Side-chain swaps in a minibinder against a PTS EIIA domain

The starting design is a 65-residue minibinder that lays two helices against a PTS EIIA type-2 domain-containing protein from Chromatiales.

Target sequence: MNIAELFPLQHILIDEVYQSRKRVLEVLAGLLADDQLGGQSATHIYEILIERERLGCTAIGHGIAIPHGRDSETLRPRGALIRLTEGIDFGASDNEPVNLIIGFIVPEECPEAHLMVLGSLAEHLSSPDDRDAIMQAQSPERVRNLLIEWLHDPPAADAE

Starting binder: MSKEERRLPIRFFNQFIKYVFKYVKKILNSGNHGDPDDKEKVKEILDEVFDILDQVLIEFIQLLN

Here is the predicted structure of the unmutated complex.
């Protein structure tokens, strides 16, 4: 998996205003869709994200959600991030509004990539310092650099 | 709770989930003799196992946060 291409700069939207979970998931699906010939439609990706949400809300607490899914027609993992100026109701178990949405779609044939992306994001986003860093980032470039750092080969050397 | 104290349970659980999936996949594939019907059944079981593990991982993180 090419981590540097997982979150292209144009898939990172900060200081956005949307009013609902449905609207945010529609925007997220549009970012994740491959509009090239033979790519998936935004409607198809939206349905994948919604079907995953029906199994159980992907809000992980502290105003963060990680909508995701697997797709049989997707060839490479793709991610997107939406940071909102005001949180929305996502159905989070801690009853906090969600203002950071980090979504991804992976190929069905790559379950290891799926678990790696989900686990690494969740690990870092459970850290108050990492949450503060991404929420205080002043540019999409800084957000992307943080994501690349988090997803770069998990800390094998930290076991020292 | 320090950064390391919060990350360690999530890191171990994520590793556990990865190992469970890899182990189930290895067992199912070692019993597969190349029959197309067996390959389709293995895929269906692996998809169900993966969906359960994904949901369990999210729920574990929700409980810790």
């Amino acid at each position: 998996m090419n981590i540097a291409e997982l979150f292209p700069l144009q898939h990172i939207l900060i200081d956005e205003v949307y009013q609902s979970r449905k609207r945010v998931l529609e925007v997220l699906a549009g970012l994740l869709a491959d509009d090239q010939l033979g790519g998936q439609s935004a409607t198809h990706i939206y349905e994948i994200l919604i079907e995953r949400e029906r199994l159980g809300c992907t809000a992980i607490g502290h105003g963060i959600a990680i909508p995701h899914g697997r797709d049989s027609e997707t060839l490479r993992p793709r991610g997107a991030l939406i940071r909102l100026t005001e949180g929305i109701d996502f159905g989070a178990s801690d009853n906090e509004p969600v203002n950071l949405i980090i979504g991804f779609i992976v190929p069905e044939e790559c379950p290891e990539a799926h678990l790696m992306v989900l686990g690494s994001l969740a690990e870092h986003l459970s850290s108050p310092d990492d949450r503060d860093a991404i929420m205080q980032a002043q540019s999409p470039e800084r957000v992307r650099n943080l994501l690349i750092e988090w997803l770069h080969d998990p800390p094998a050397a930290d076991a020292e | 709770m320090s950064k390391e104290e919060r990350r360690l349970p999530i890191r171990f659980f994520n590793q556990f989930i990865k190992y469970v999936f890899k182990y189930v996949k290895k067992i199912l594939n070692s019993g597969n003799h190349g029959d197309p019907d067996d390959k389709e059944k293995v895929k269906e079981i692996l998809d169900e196992v993966f969906d359960i593990l994904d949901q369990v991982l999210i729920e574990f993180i929700q409980l810790l946060n």

The binder's first helix runs past target E123, G119, L115 and P111. Its second covers target R70, R52, H68 and L118, ending by the loop around target I60. All structures and effects here are computed predictions, with no experiment behind them. Each candidate is built on, and compared with, the best design so far, called the reference.

1. R7Q and N65D change an arginine salt-bridged to target E123 and the terminal residue, which hydrogen-bonds to target I60 and S126. The prediction is essentially unchanged. Q7 bonds to the backbone of target E123 and D65 to target H62, so new bonds may offset lost ones. Neither swap is kept.

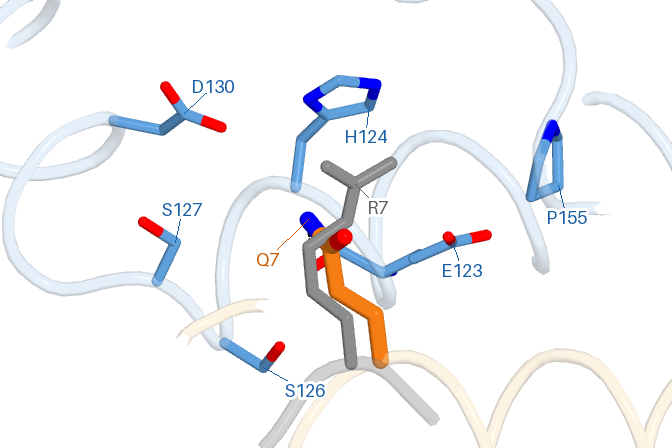
R7Q near target E123 and H124, with the old side chain gray, the new one orange and target residues blue. Here and below, any dashes link polar atoms that lie close in one sampled model; the description keeps to bonds found in a majority of the models.

2. G31V alters a loop residue with no lasting target contact. It comes out level and is dropped. Valine makes no steady contact either, and binder K25 loses its salt bridge to target E112 at no apparent cost.

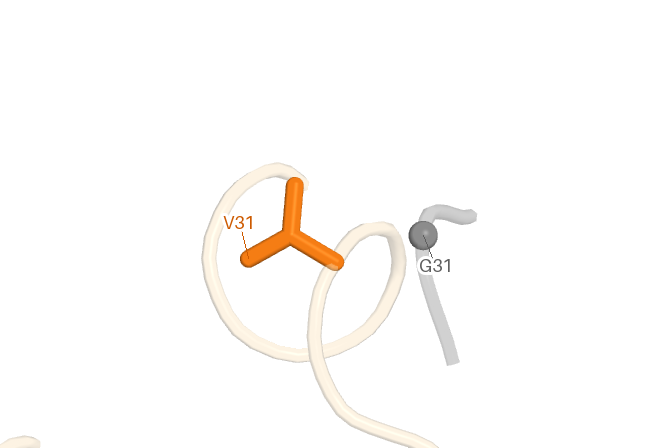
G31V, with no target residue near enough to draw.

3. R7T and N14H replace first-helix residues touching target E123 and G119, respectively. Predicted binding stays about the same, so the reference stands. T7 only grazes the target, while H14 reaches target L115, M116 and G119, possibly balancing that loss.

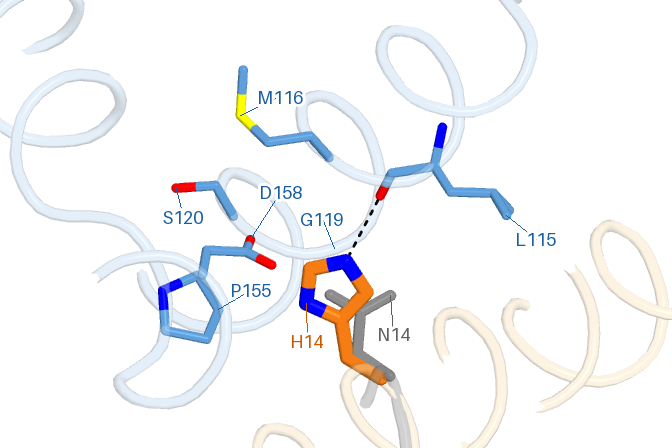
N14H beside target L115, M116 and G119.

4. R11Y and I61G replace another partner of target E123 and an isoleucine resting against target I60 and A122. This candidate comes out far behind in the prediction. It has no reliable placement, so contacts cannot explain why. Losing a salt bridge could matter, as could putting flexible glycine in a helix.

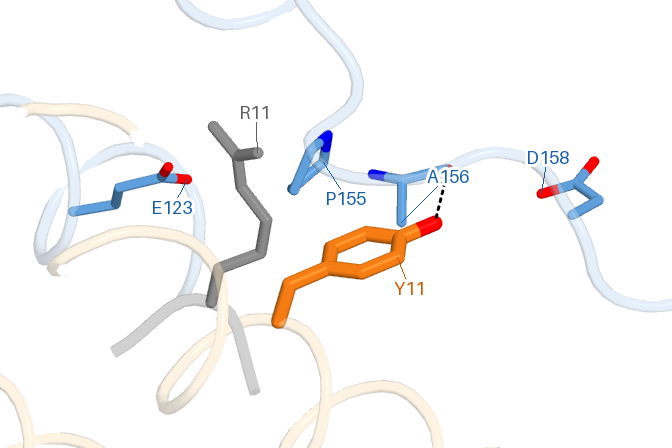
R11Y near target E123 and P155.

5. N14D, F50L and L57E change the neighbor of target G119, a ring spanning target R70, P111, H114 and L115, and a leucine against target L118. The trio is predicted to bind far worse. No trustworthy pose emerges. Burying acids against nonpolar surface is a plausible cause, though no swap is isolated.

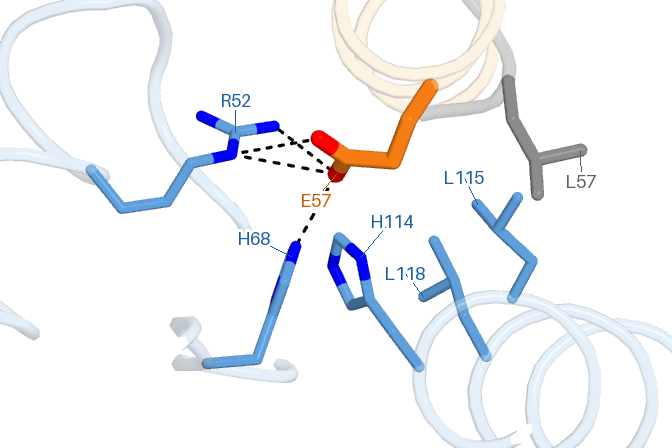
L57E near target H114, L115 and L118.

6. R6A shortens an arginine that just brushes target S126 and P128. It is expected to make little difference and is not kept. The A6 backbone bonds to target S126 while binder N65 loses its bond there, which looks like an even trade.

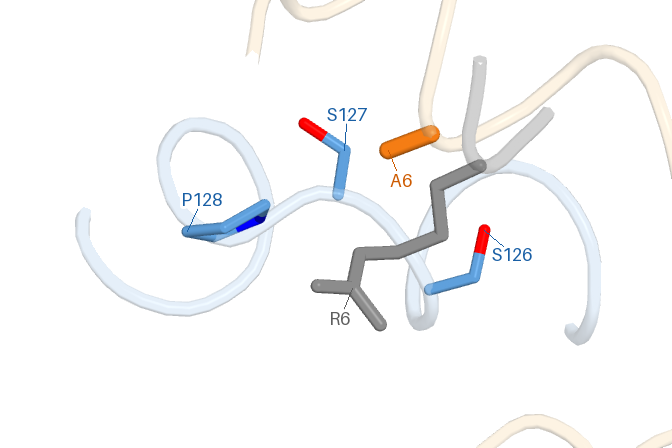
R6A beside target S126, S127 and P128.

7. R7F, D51E and I58W alter the salt-bridge partners of target E123 and R70, plus an isoleucine against target H68 and L118. Together they are expected to hurt. The pose is too uncertain to read, but tryptophan may be too bulky for its site.

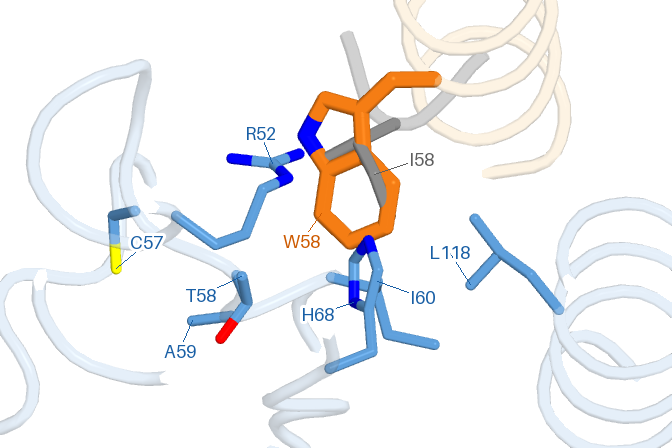
I58W among target R52, H68 and L118.

8. F21Y, D51N and I58V change a ring on target P111, the acid paired with target R70, and that same isoleucine. The candidate is predicted to bind better and becomes the reference. Y21 stays on target P111, N51 hydrogen-bonds to target R70, and V58 sits lightly near target H68 and L118. A smaller residue at 58 may let the helices settle, but the credit belongs to the set.

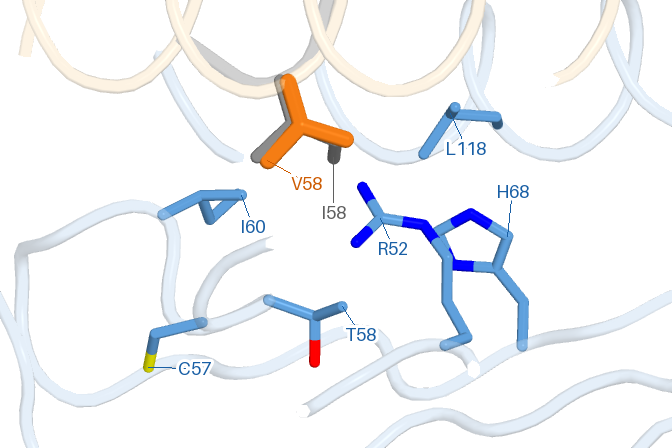
I58V near target T58, H68 and L118.

9. I61T puts a smaller, more polar residue where isoleucine meets target I60 and A122. It is expected to enhance affinity and is carried forward. T61 keeps both contacts, binder N14 shifts its hydrogen bond from target L115 to G119, and binder Y21 gains target E112. Reduced bulk may allow better seating.

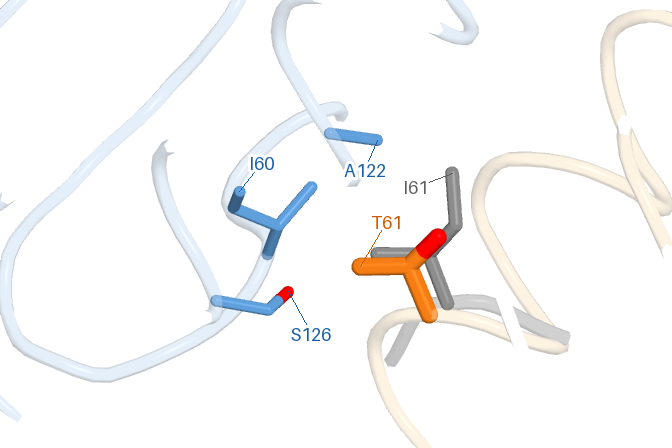
I61T with target I60, A122 and S126.

10. R7K and Q55R change residues touching target E123, H124 and S127, and target L55, respectively. The result is a predicted tie, leaving the reference in place. K7 pairs with target D130 instead of E123, and R55 stays against target L55, so the contacts seem interchangeable.

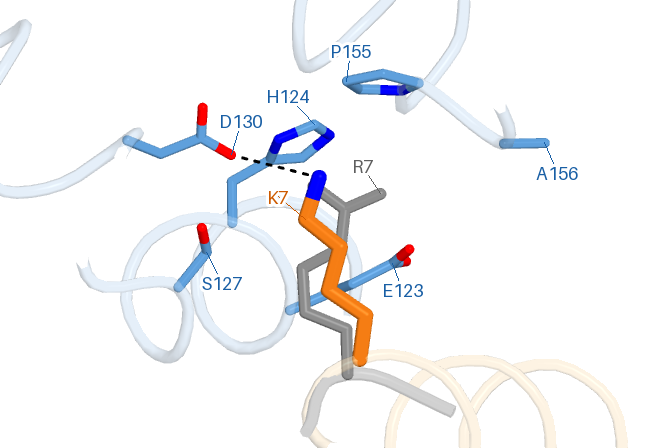
R7K near target E123, S127 and D130.

11. Y21I and Q62V replace a ring over target P111, E112 and L115 and a glutamine bonded to the backbone of target C57 and A59. They are expected to reduce affinity sharply. I21 retains only target E112, V62 touches target I60 without those hydrogen bonds, and binder F50 loses target R70 and H114. Weakening two distant anchors probably loosens the whole fit.

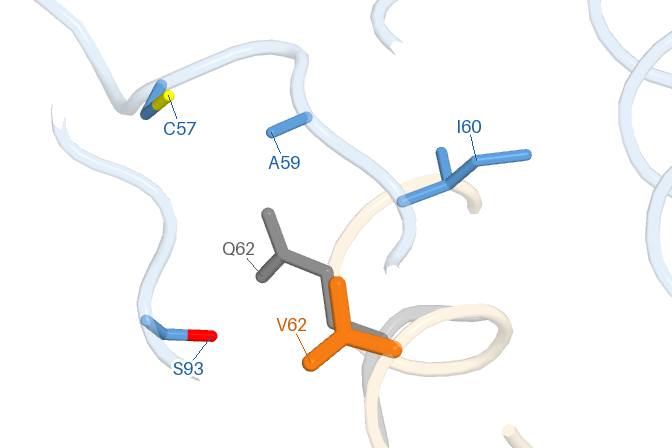
Q62V beside target C57, A59 and I60.

12. F50L and D54L replace the ring between target R70 and L115 and an aspartate that pairs with target R52 and bonds to target H68 and H114. The pair comes out behind in the prediction. L50 loses target H114, and L54 turns toward target H114, L115 and L118. The added nonpolar contact apparently cannot replace the ring and polar network.

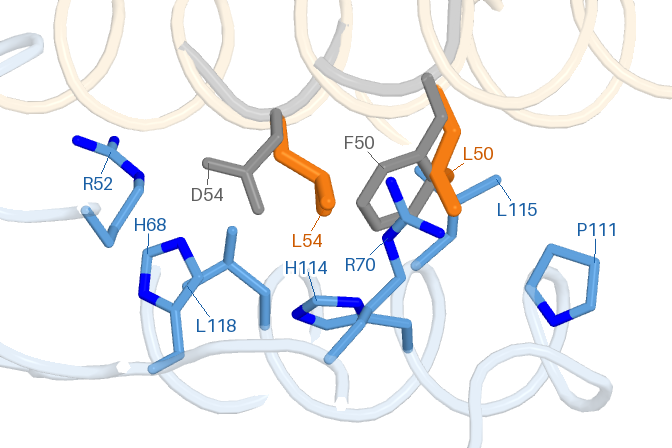
D54L and F50L among target R52, H68, R70 and H114.

13. R11H, F50Y and N51S alter an arginine against target E123 and A156, the same ring, and an asparagine now only skimming target R70. Worse binding is predicted. H11 touches target E123 and P155, Y50 keeps its neighbors and adds a bond to target H114, and S51 grazes target L55. These contacts don't clearly explain the decline.

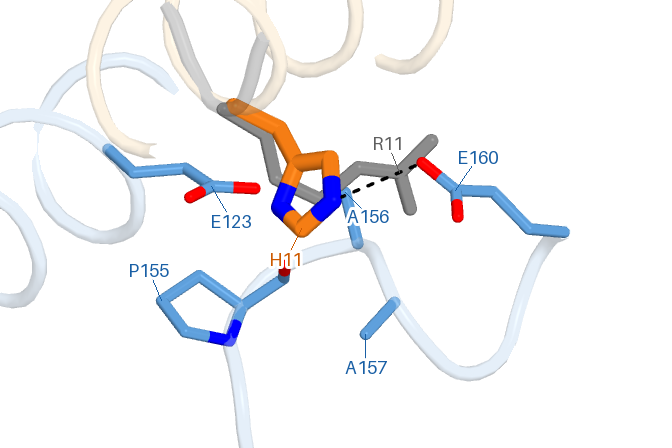
R11H near target E123, P155 and A156.

14. K18I and Q55R change a lysine with no stable partner and the glutamine against target L55. This candidate comes out ahead in the prediction and takes over as the reference. I18 lies against target L115 and M116, while R55 makes only glancing contact. Since Q55R was also in the neutral candidate 10, the new hydrophobic contact is the likelier cause.

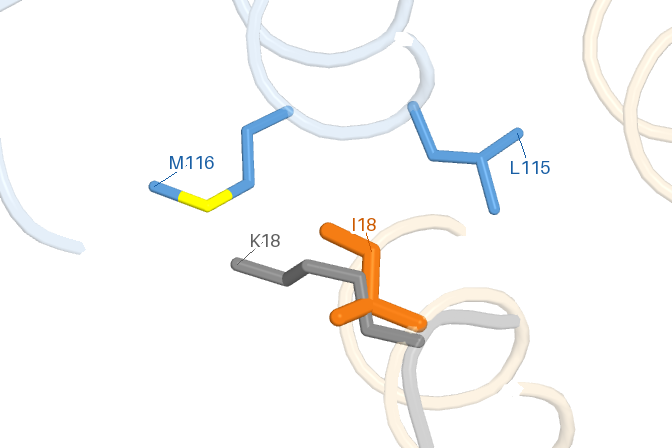
K18I beside target L115 and M116.

15. R7K, alone this time, replaces an arginine now salt-bridged to target E123 and D153. Predicted affinity hardly moves, and arginine stays. Lysine again finds target D130, suggesting that this acidic area offers alternative partners.

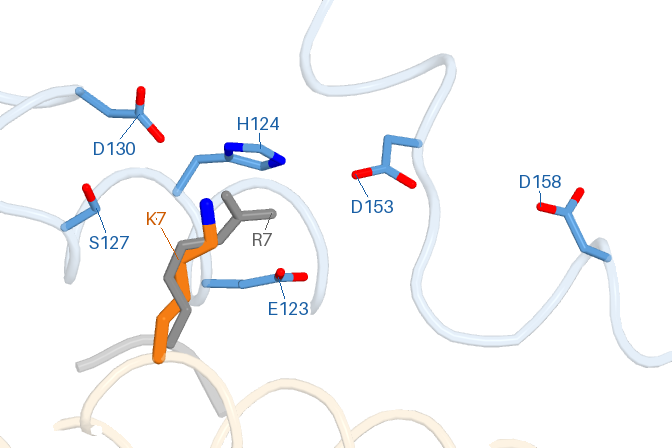
R7K among target E123, D130 and D153.

16. K3S, E4K and N14A change the partner of target D130, a glutamate with no steady contact, and an asparagine bonded to target G119. The combination is expected to help, and all three are kept. S3 hydrogen-bonds to target D129, K4 remains free, and A14 meets target P155. Binder R11 and Y19 gain target D153 and A159, so closer engagement of the target's tail may explain the gain.

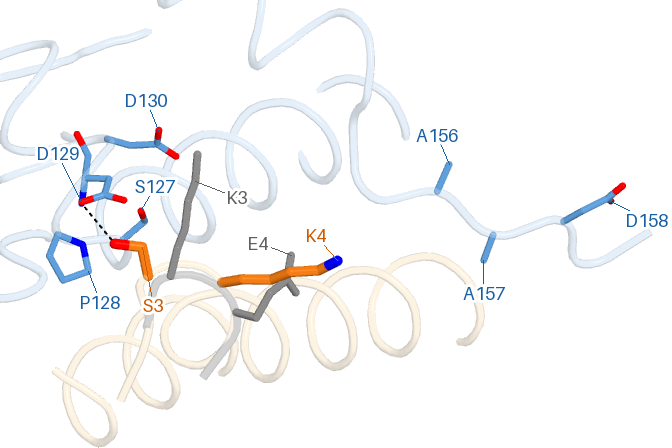
K3S and E4K near target P128, D129 and D130.

17. K22R, L57I and V58E alter a lysine touching target E112, A157 and A159 and two residues against target L118. The candidate falls far behind in the prediction, with no dependable pose. A charge beside nonpolar target L118 is a reasonable suspect, as in candidate 5, though the other swaps may contribute.

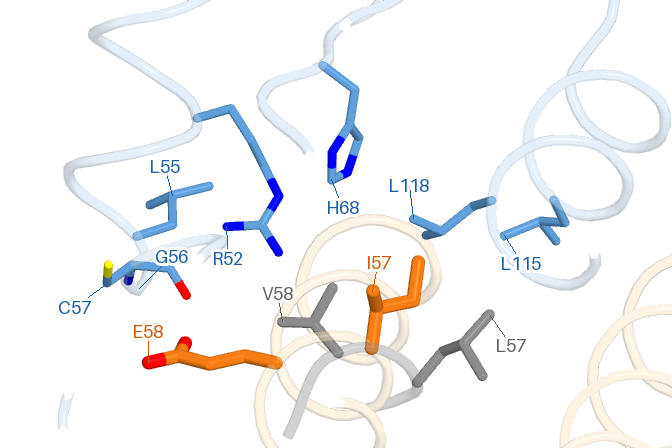
V58E and L57I laid onto the earlier design's pose, near target R52, H68 and L118.

18. I10V, Q15K and D37G change a residue against target A122 and E123, one against target P155 and A156, and one without steady contact. Predicted binding is much the same, so none is adopted. V10 keeps both neighbors, K15 keeps target P155, and G37 remains uninvolved, which probably leaves the fit intact.

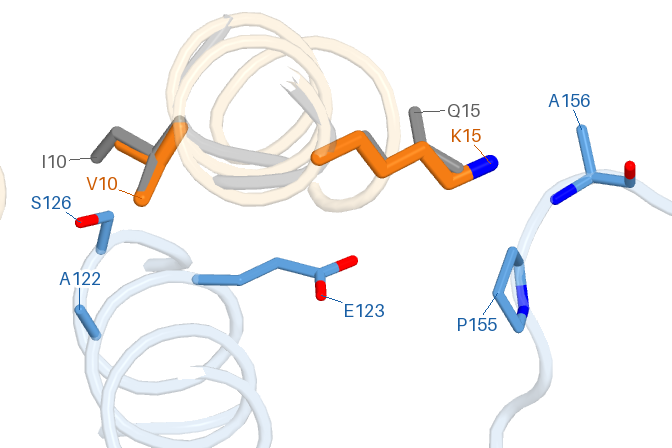
I10V and Q15K with target A122, E123 and P155.

The best design overall is candidate 16, which is predicted to bind far better than the start and has a confidently modelled interface. It carries K3S, E4K, N14A, K18I, F21Y, D51N, Q55R, I58V and I61T.

Final binder: MSSKERRLPIRFFAQFIIYVYKYVKKILNSGNHGDPDDKEKVKEILDEVFNILDRVLVEFTQLLN

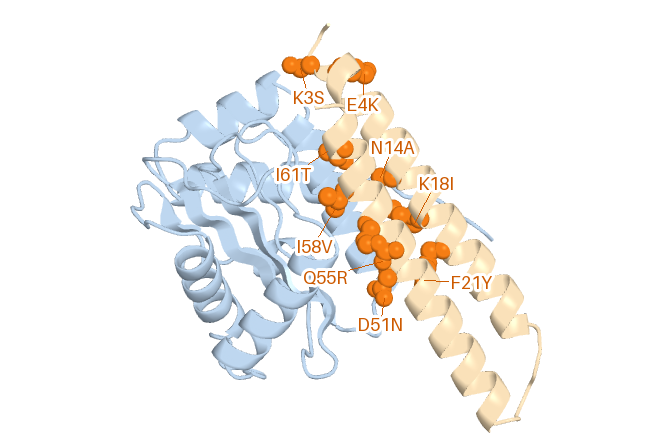
The final complex, with the target pale blue, the binder pale orange and side chains that differ from the start as orange spheres.

So what does this target want? The predictions favor nonpolar cover over target P111, L115, M116 and L118, supplied by aromatic rings at binder 21 and 50 and aliphatic residues at 17, 18 and 57. They lean toward modest side chains at binder 58 and 61, although only threonine at 61 was tested alone.

Around that core, the favored designs keep binder D54 for target R52, H68 and H114, and binder Q62 for the backbone of target C57 and A59. Binder R11 and a small residue at 14 appear to suit the target's tail, and binder S3 suits target D129. Binder positions 6 and 31 tolerate the swaps tried, and 7 accepts either arginine or lysine.

The predictions disfavor candidates with acids at binder 57 or 58, tryptophan at 58, glycine at 61, replacements for R11 or F50, or aliphatic residues at 21, 54 or 62. Each of those warnings comes from combined swaps, so the individual blame remains an inference.